# Fitting a minibinder to the loops of a Bacillota adhesin

The surface this binder covers is made mostly of loops. It belongs to an adhesin domain-containing protein from Bacillota, and it offers a proline beside a valine, a leucine beside an isoleucine, a tyrosine, a threonine and several positively charged side chains. An 84-residue minibinder lays two helices across it.

Target sequence: MNGTYNITMQTPVGMEKGTITFSQTGDVLSGSMNILRSSNVFSDGKVEGNAFEFSGEIKKLITKIPFTAKGMIDGDLLTAVADTKYGNLKIKGNRA

Starting binder: SFEGLNPAEILVKAKAVIVEARETLPEIKADIARLEKIIAEKGGEEFLSPGQKTLYPELKKVYPFYQKFLAELKVTRDSAKANS

Predicted structure:
Amino acid sequence: MNGTYNITMQTPVGMEKGTITFSQTGDVLSGSMNILRSSNVFSDGKVEGNAFEFSGEIKKLITKIPFTAKGMIDGDLLTAVADTKYGNLKIKGNRA
Amino acid sequence: SFEGLNPAEILVKAKAVIVEARETLPEIKADIARLEKIIAEKGGEEFLSPGQKTLYPELKKVYPFYQKFLAELKVTRDSAKANS
Repeated sequence: MNGTYNITMQTPVGMEKGTITFSQTGDVLSGSMNILRSSNVFSDGKVEGNAFEFSGEIKKLITKIPFTAKGMIDGDLLTAVADTKYGNLKIKGNRA
Repeated sequence: SFEGLNPAEILVKAKAVIVEARETLPEIKADIARLEKIIAEKGGEEFLSPGQKTLYPELKKVYPFYQKFLAELKVTRDSAKANS
């Protein structure tokens, strides 16, 4: 599932665009997510088959929004959900 | 925090945070306006989604804090500039 995906995320106030970059080593997933002008690097994500999971915090100035993202890769298609205090935010993406 | 920084370092850090705050405040204002439009069109806050109901009071609280924060940062920047 290595590579960069152009993503959209559905938020309570509209659609946001960003990217996810994956670098897989065995069942461990590293990479970054760039969304809401926040960059989130992870190195402890998990992979099982086509499924993935990673966590982070979206940071803006003095606010932090922790999230857990879970999803799947199917060829060039990425689908995921970020679980946040504002609900489950749907993510869709395609390989860049 | 600017503790332990010389005036030049404080100036650089304050400028960066001021830029971020200037970009963030209009986004918060726009988000509040979108939610208030829904409230007006639907006839009350009760018609917001659960996520919107959580977000709306947080946005209303944080907007004046960001305004005050930006004002205080500009004072800090100006003080650091005067002492550099």

All the structures and outcomes here are computed predictions about the interface, with nothing measured in a lab.

In the starting design, binder helix 1 reaches the target's L61 with E20 and A21, its R37 and K60 with E23 and E27, and its V13 with D31, R34 and L35. Helix 2 covers the target's P12, K85 and Y86 with Q52, T54, L55 and E58, then meets its L61 and I62 with Y66 and F69. Each mutant is made from the parent, the best design so far, and ranked against it.

## Both helices and the target's L61 and Y86 loops

Does E20->W together with Y66->L help, hurt or make no difference? The pair is predicted to be neutral. The binder gives up hydrogen bonds to the target's backbone, from E20 to L61 and from Y66 to K60 and I62, and L66 finds no lasting contact. W20 lies against target L61 and I62, which may compensate. Elsewhere on the binder, I28 reaches target L61, F69 leaves target I62, and D31 takes over E27's salt bridge to target K60. Neither substitution is kept.

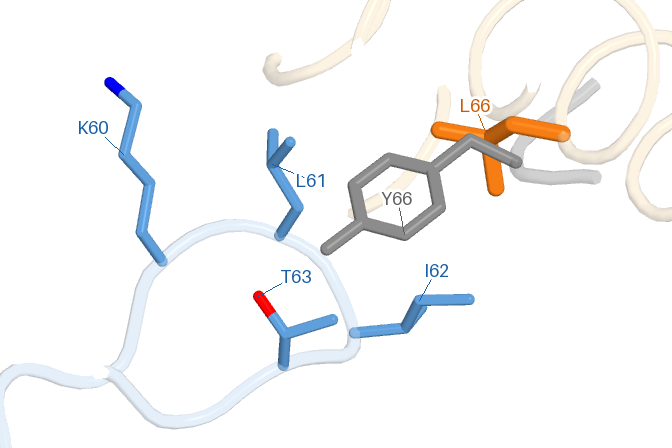
Y66->L beside target K60, L61, I62 and T63, with the old side chain in gray, the new one in orange and target residues in blue. Dashes in these pictures mark polar contacts in a single prediction; some don't hold up in repeat predictions, and the text doesn't count them.

Does combining R34->F and E58->M make the binder less effective? Yes, it is predicted to bind less well. In the parent, R34 hydrogen-bonds to the backbone of target V13, while E58 forms a salt bridge with target K85 and a hydrogen bond with target Y86. The nonpolar replacements are poorly suited to those jobs, but the mutant cannot be placed reliably on the target, and neither substitution can be singled out.

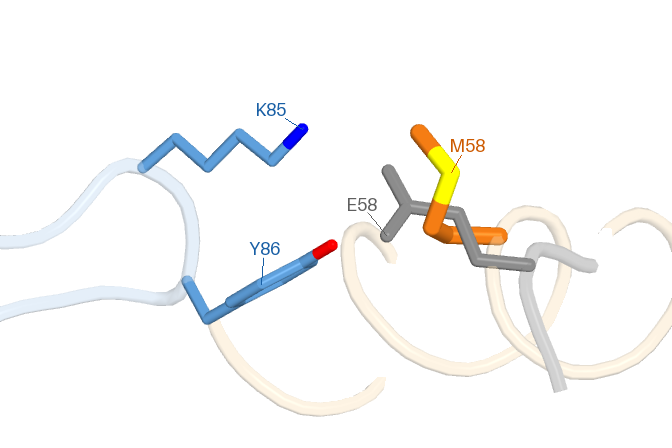
E58->M beside target K85 and Y86.

How is V62->D expected to compare with the parent? Binding is likely to be much improved. This helix 2 position only grazes target T63, whether it holds valine or aspartate, so the contacts do not explain the gain. An extra negative charge may suit a site with several basic residues. The D62 design becomes the parent.

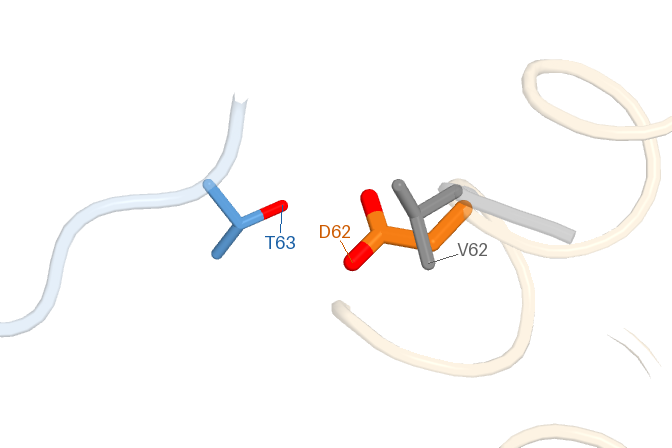
V62->D beside target T63.

What does T24->Q do to binding? It is predicted to weaken it. On helix 1, T24 just brushes target R37, whereas the longer glutamine reaches target K60 and L61 and hydrogen-bonds to the L61 backbone. The binder's E20 loses its own bond to that backbone, so the new contact may come at the price of a better one.

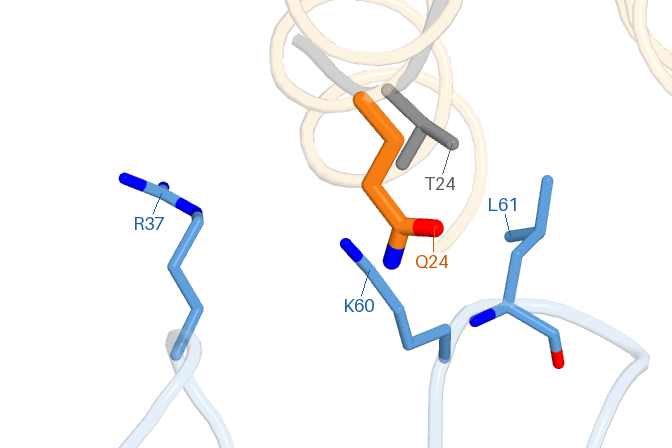
T24->Q among target R37, K60 and L61.

Could L55->G with F69->L raise affinity? No, the pair likely lowers it sharply. Both positions are on helix 2, where L55 rests against target P12 and Y86, and F69 against target L61. Removing one side chain and shrinking the other plausibly strips away hydrophobic contact, though the modelled complex is too uncertain to show what remains.

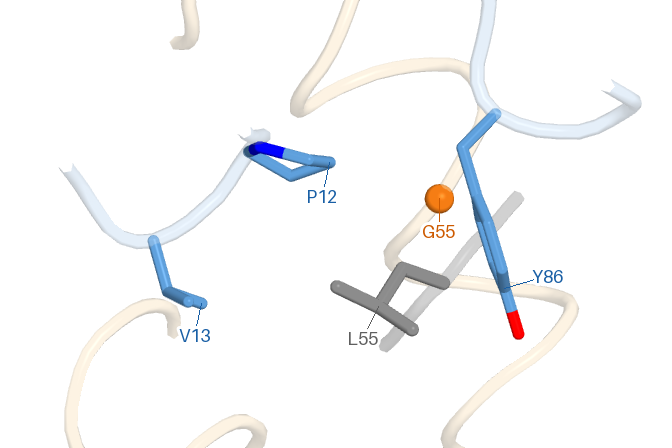
L55->G among target P12, V13 and Y86.

Is E27->D plus D62->H helpful, harmful or neutral? It is predicted to be very harmful, and no dependable binding arrangement emerges. The parent's E27 forms salt bridges with target R37 and K60, which a shorter acid may struggle to reach. Histidine also replaces the favorable aspartate near target T63, so either change could be responsible.

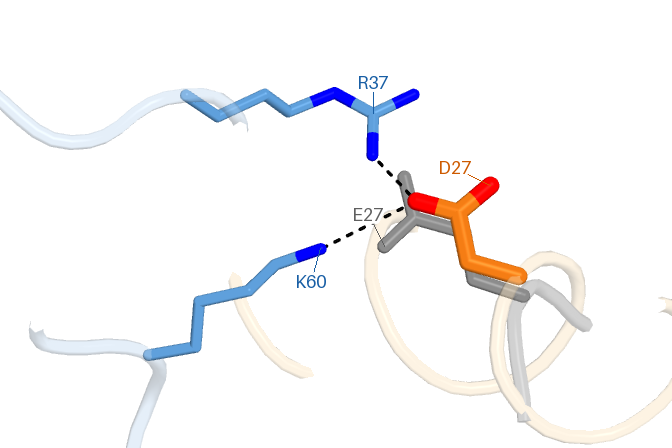
E27->D beside target R37 and K60.

## The target's P12 and V13 loop

Does L35->M leave the binder less effective? Yes, weaker binding is expected. L35 on helix 1 sits against target V13, but methionine makes no consistent contact, and the binder's L55 also slips off target P12. Branched leucine may hold this small hydrophobic patch together better than a flexible, unbranched chain.

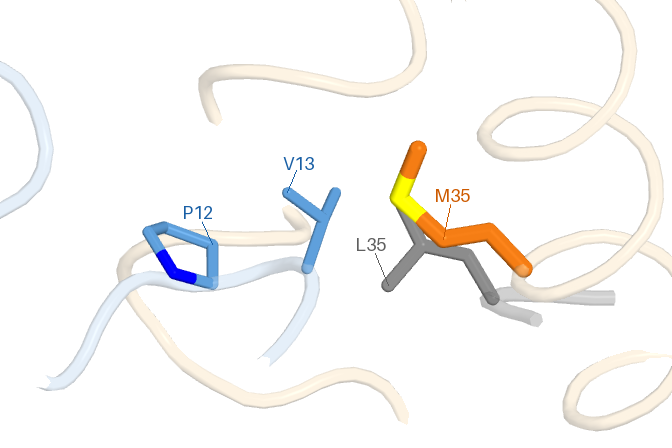
L35->M beside target P12 and V13.

What is the expected outcome of L55->V? Binding is likely impaired relative to the parent. Leucine spans target P12 and Y86, while valine, one carbon shorter, reaches only Y86. A new contact between binder T24 and target K60 does not appear to make up for it. As with the methionine mutant, a poorer rank accompanies the loss of this position's contact with P12.

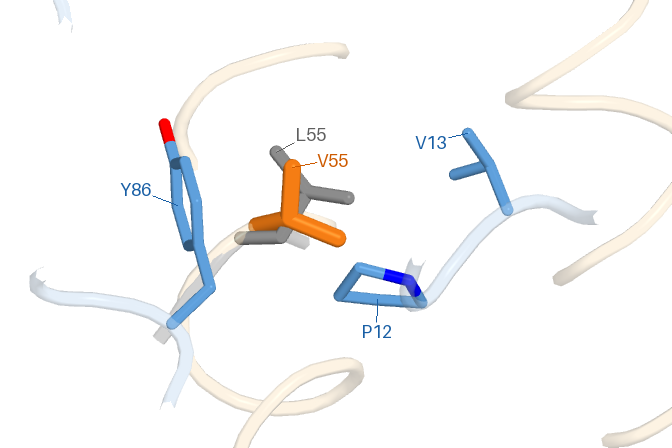
L55->V among target P12, V13 and Y86.

## Around the target's R37, K60 and K85

What do E23->L and T24->Y do together? Nothing notable, as predicted binding holds steady. Leucine gives up E23's salt bridge with target R37 and hardly meets that residue, while tyrosine settles against target K60 and L61. The added packing may offset the lost charge pair, but neither substitution is tested alone. The parent stays as it is.

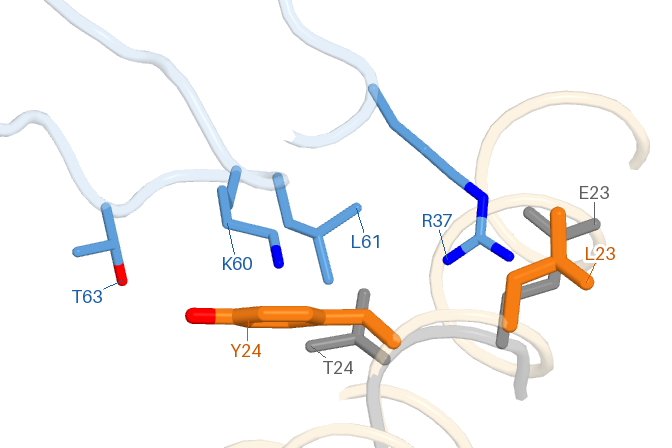
T24->Y and E23->L near target R37, K60, L61 and T63.

Could T24->S tighten binding? No, it likely loosens it. Threonine makes only glancing contact with target R37, and serine does much the same with R37 and K60, so the contacts offer no clear cause. Threonine's extra methyl group might help orient its hydroxyl.

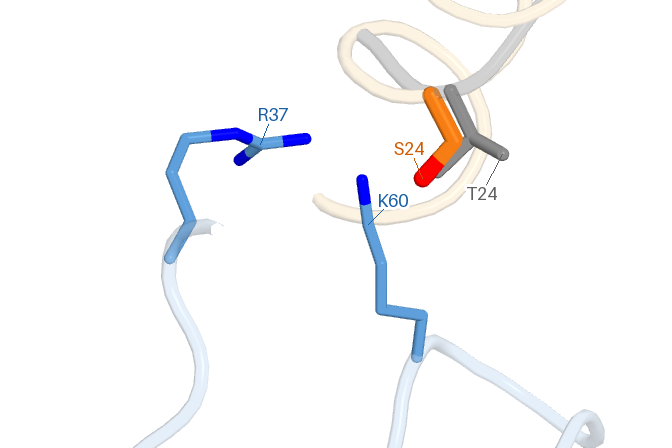
T24->S beside target R37 and K60.

Does T54->V help, hurt or leave things level? The prediction is level, and T54 is retained. Threonine and valine have nearly the same shape, and both lean on target Y86 from helix 2. That suggests the contact depends on shape and has little need of the hydroxyl.

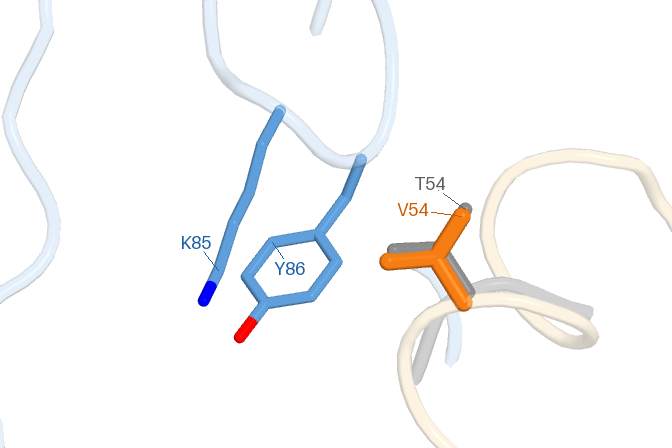
T54->V beside target K85 and Y86.

Is the binder less effective with E58->V? Yes, far less, according to the prediction. Glutamate pairs with the charge of target K85 and both touches and hydrogen-bonds to target Y86. Valine can supply neither polar interaction, and the mutant's position on the target becomes uncertain. Because this substitution comes alone, it points directly to position 58 as an important one.

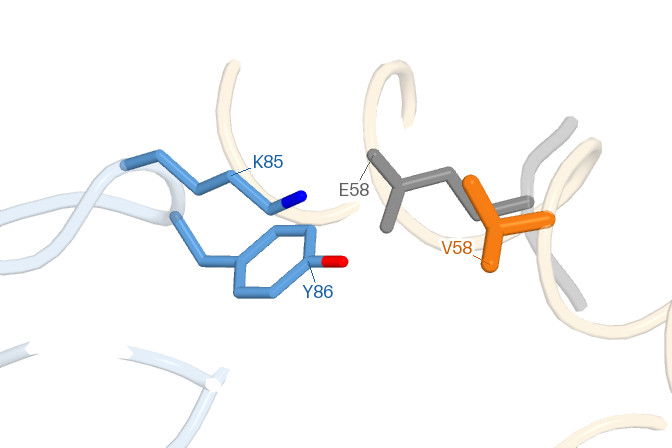
E58->V beside target K85 and Y86.

How should E27->K fare against the parent? It likely binds less well. The glutamate's salt bridges with target R37 and K60 disappear, and although lysine still touches R37, it puts one positive charge next to another. Repulsion in place of attraction is the probable explanation.

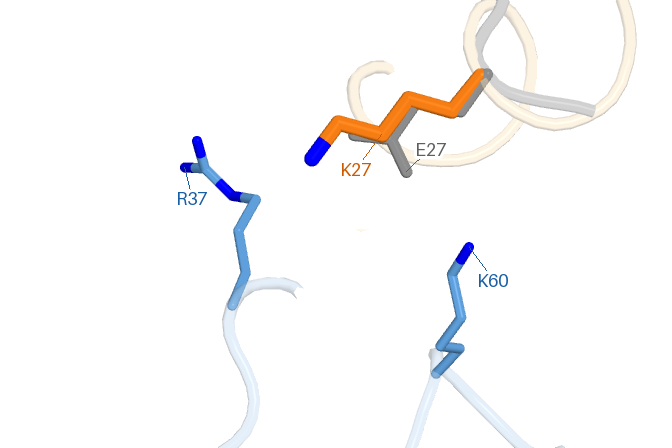
E27->K beside target R37 and K60.

What happens to binding with R34->K and E58->D? It is predicted to strengthen. K34 keeps the hydrogen bond to the backbone of target V13, though it loses arginine's packing there. D58 preserves the salt bridge with target K85, along with the hydrogen bond and packing with target Y86. The contacts show no obvious gain, and the credit cannot be divided, although a shorter acid may give up less freedom on binding. Both substitutions join D62 in the parent.

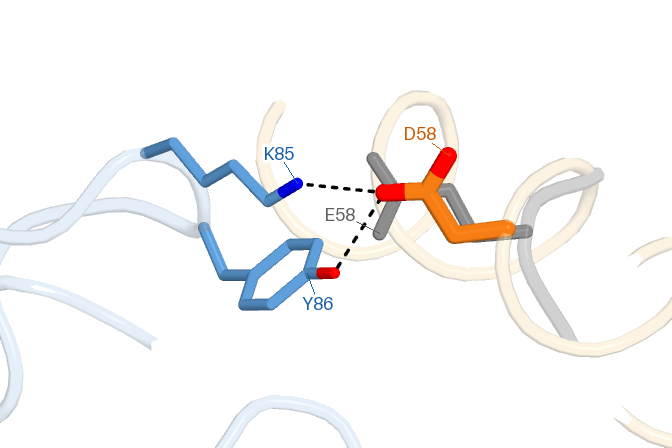
E58->D beside target K85 and Y86.

## Helix 1 against the target's L61

Could E20->F boost affinity? No, it likely reduces it. In this parent, E20 lies alongside target L61, and phenylalanine extends that contact to target K60. The wider contact does not account for the decline, but losing a negative charge near basic target residues might.

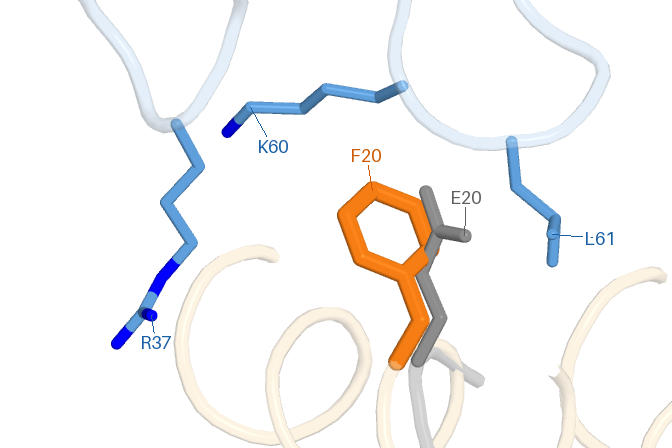
E20->F among target R37, K60 and L61.

Is E20->Y a help, a hindrance or neither? It is predicted to be a hindrance. Tyrosine keeps the contact with target L61, adds target R37 and K60, and hydrogen-bonds to the R37 backbone. Binder E23 also closes against R37, and binder D62 gains a hydrogen bond to target T63. However, binder T24 loses the hydrogen bond it makes to R37 in this parent, and that loss or the missing charge may outweigh the additions.

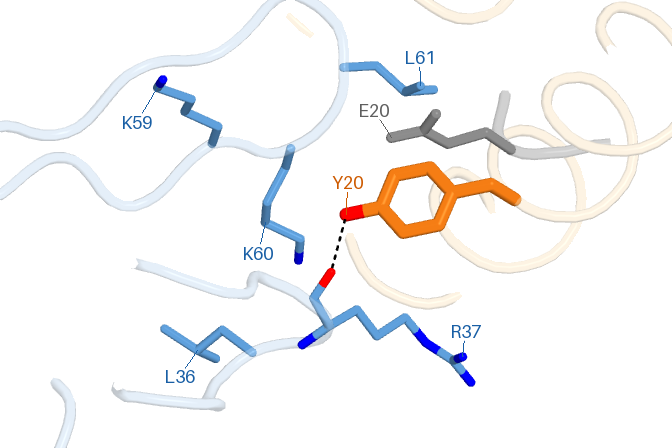
E20->Y among target L36, R37, K59, K60 and L61.

Does V17->M make the binder less effective? No, it is predicted to be more effective. Valine scarcely reaches target L61, while the longer methionine nestles against it. The benefit probably comes from covering more of that hydrophobic side chain with the nearby glutamate still in place. M17 is carried into the parent.

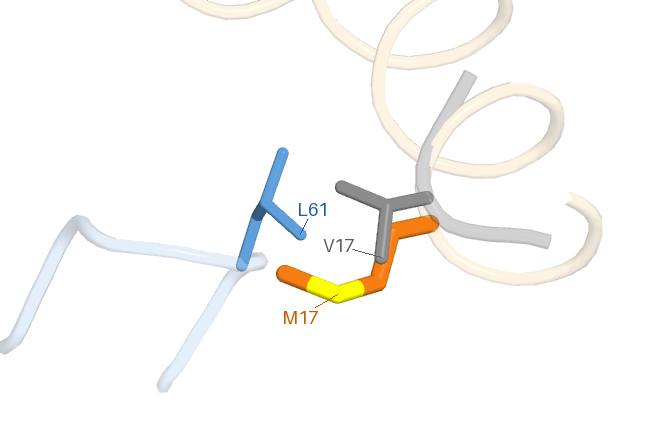
V17->M beside target L61.

What outcome is expected for E20->W on its own? Binding is likely far worse than the parent's. Tryptophan spreads over target K59, K60 and L61 and hydrogen-bonds to the backbone of target R37, and binder E23 gains packing with R37. But E20's bond to the L61 backbone is gone, as are the links from binder T24 to target R37, binder E27 to target K60, and binder Y66 to the backbone of target I62. The large ring seems to disturb this polar network. The same substitution is tolerated alongside Y66->L in the starting design, so its cost apparently depends on the surrounding sequence.

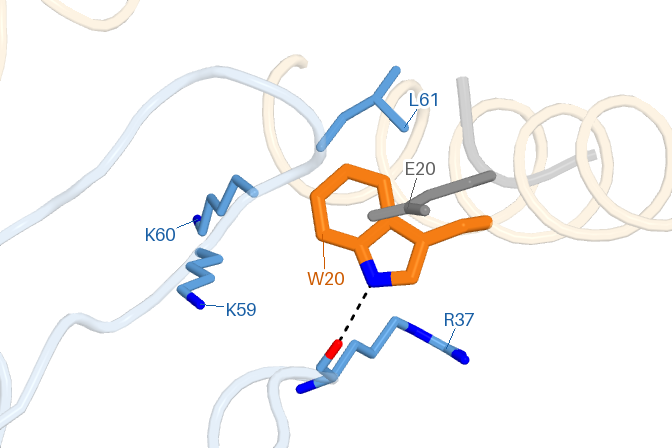
E20->W among target R37, K59, K60 and L61.

## The whole interface

The top-ranked design carries V17->M, R34->K, E58->D and V62->D. It ranks far above the start in predicted binding, and its interface is modelled with confidence.

Final binder: SFEGLNPAEILVKAKAMIVEARETLPEIKADIAKLEKIIAEKGGEEFLSPGQKTLYPDLKKDYPFYQKFLAELKVTRDSAKANS

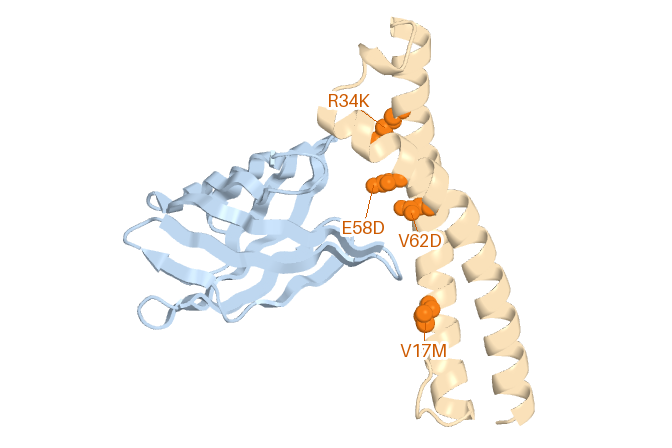
The final complex, with the target in pale blue, the binder in pale orange and the side chains that differ from the start as orange spheres.

The predictions favor a binder that meets this target's positive charges with acids. That means glutamate at binder position 27 for target R37 and K60, and an acid at 58 for target K85 and Y86, with aspartate ranking best in company with lysine at 34. Aspartate at binder position 62 is strongly preferred to valine, despite making little direct contact.

They also favor hydrophobic side chains with the reach and shape to fit the loops: methionine at 17 for target L61, leucine at 35 for target V13, and leucine at 55 across target P12, V13 and Y86. The binder's F65, Y66 and F69 together cover target L61 and I62, with Y66 adding backbone hydrogen bonds, though none of the three is tested alone. Position 54 accepts threonine or valine.

On helix 1, the predictions favor keeping glutamate at 20 and threonine at 24, which hydrogen-bond to the target's L61 backbone and R37 respectively. The changes to avoid are a positive charge at 27, a nonpolar residue at 58, a smaller side chain at 55, methionine at 35, serine or glutamine at 24, and an aromatic ring introduced alone at 20, where touching more of the target repeatedly comes with weaker predicted binding.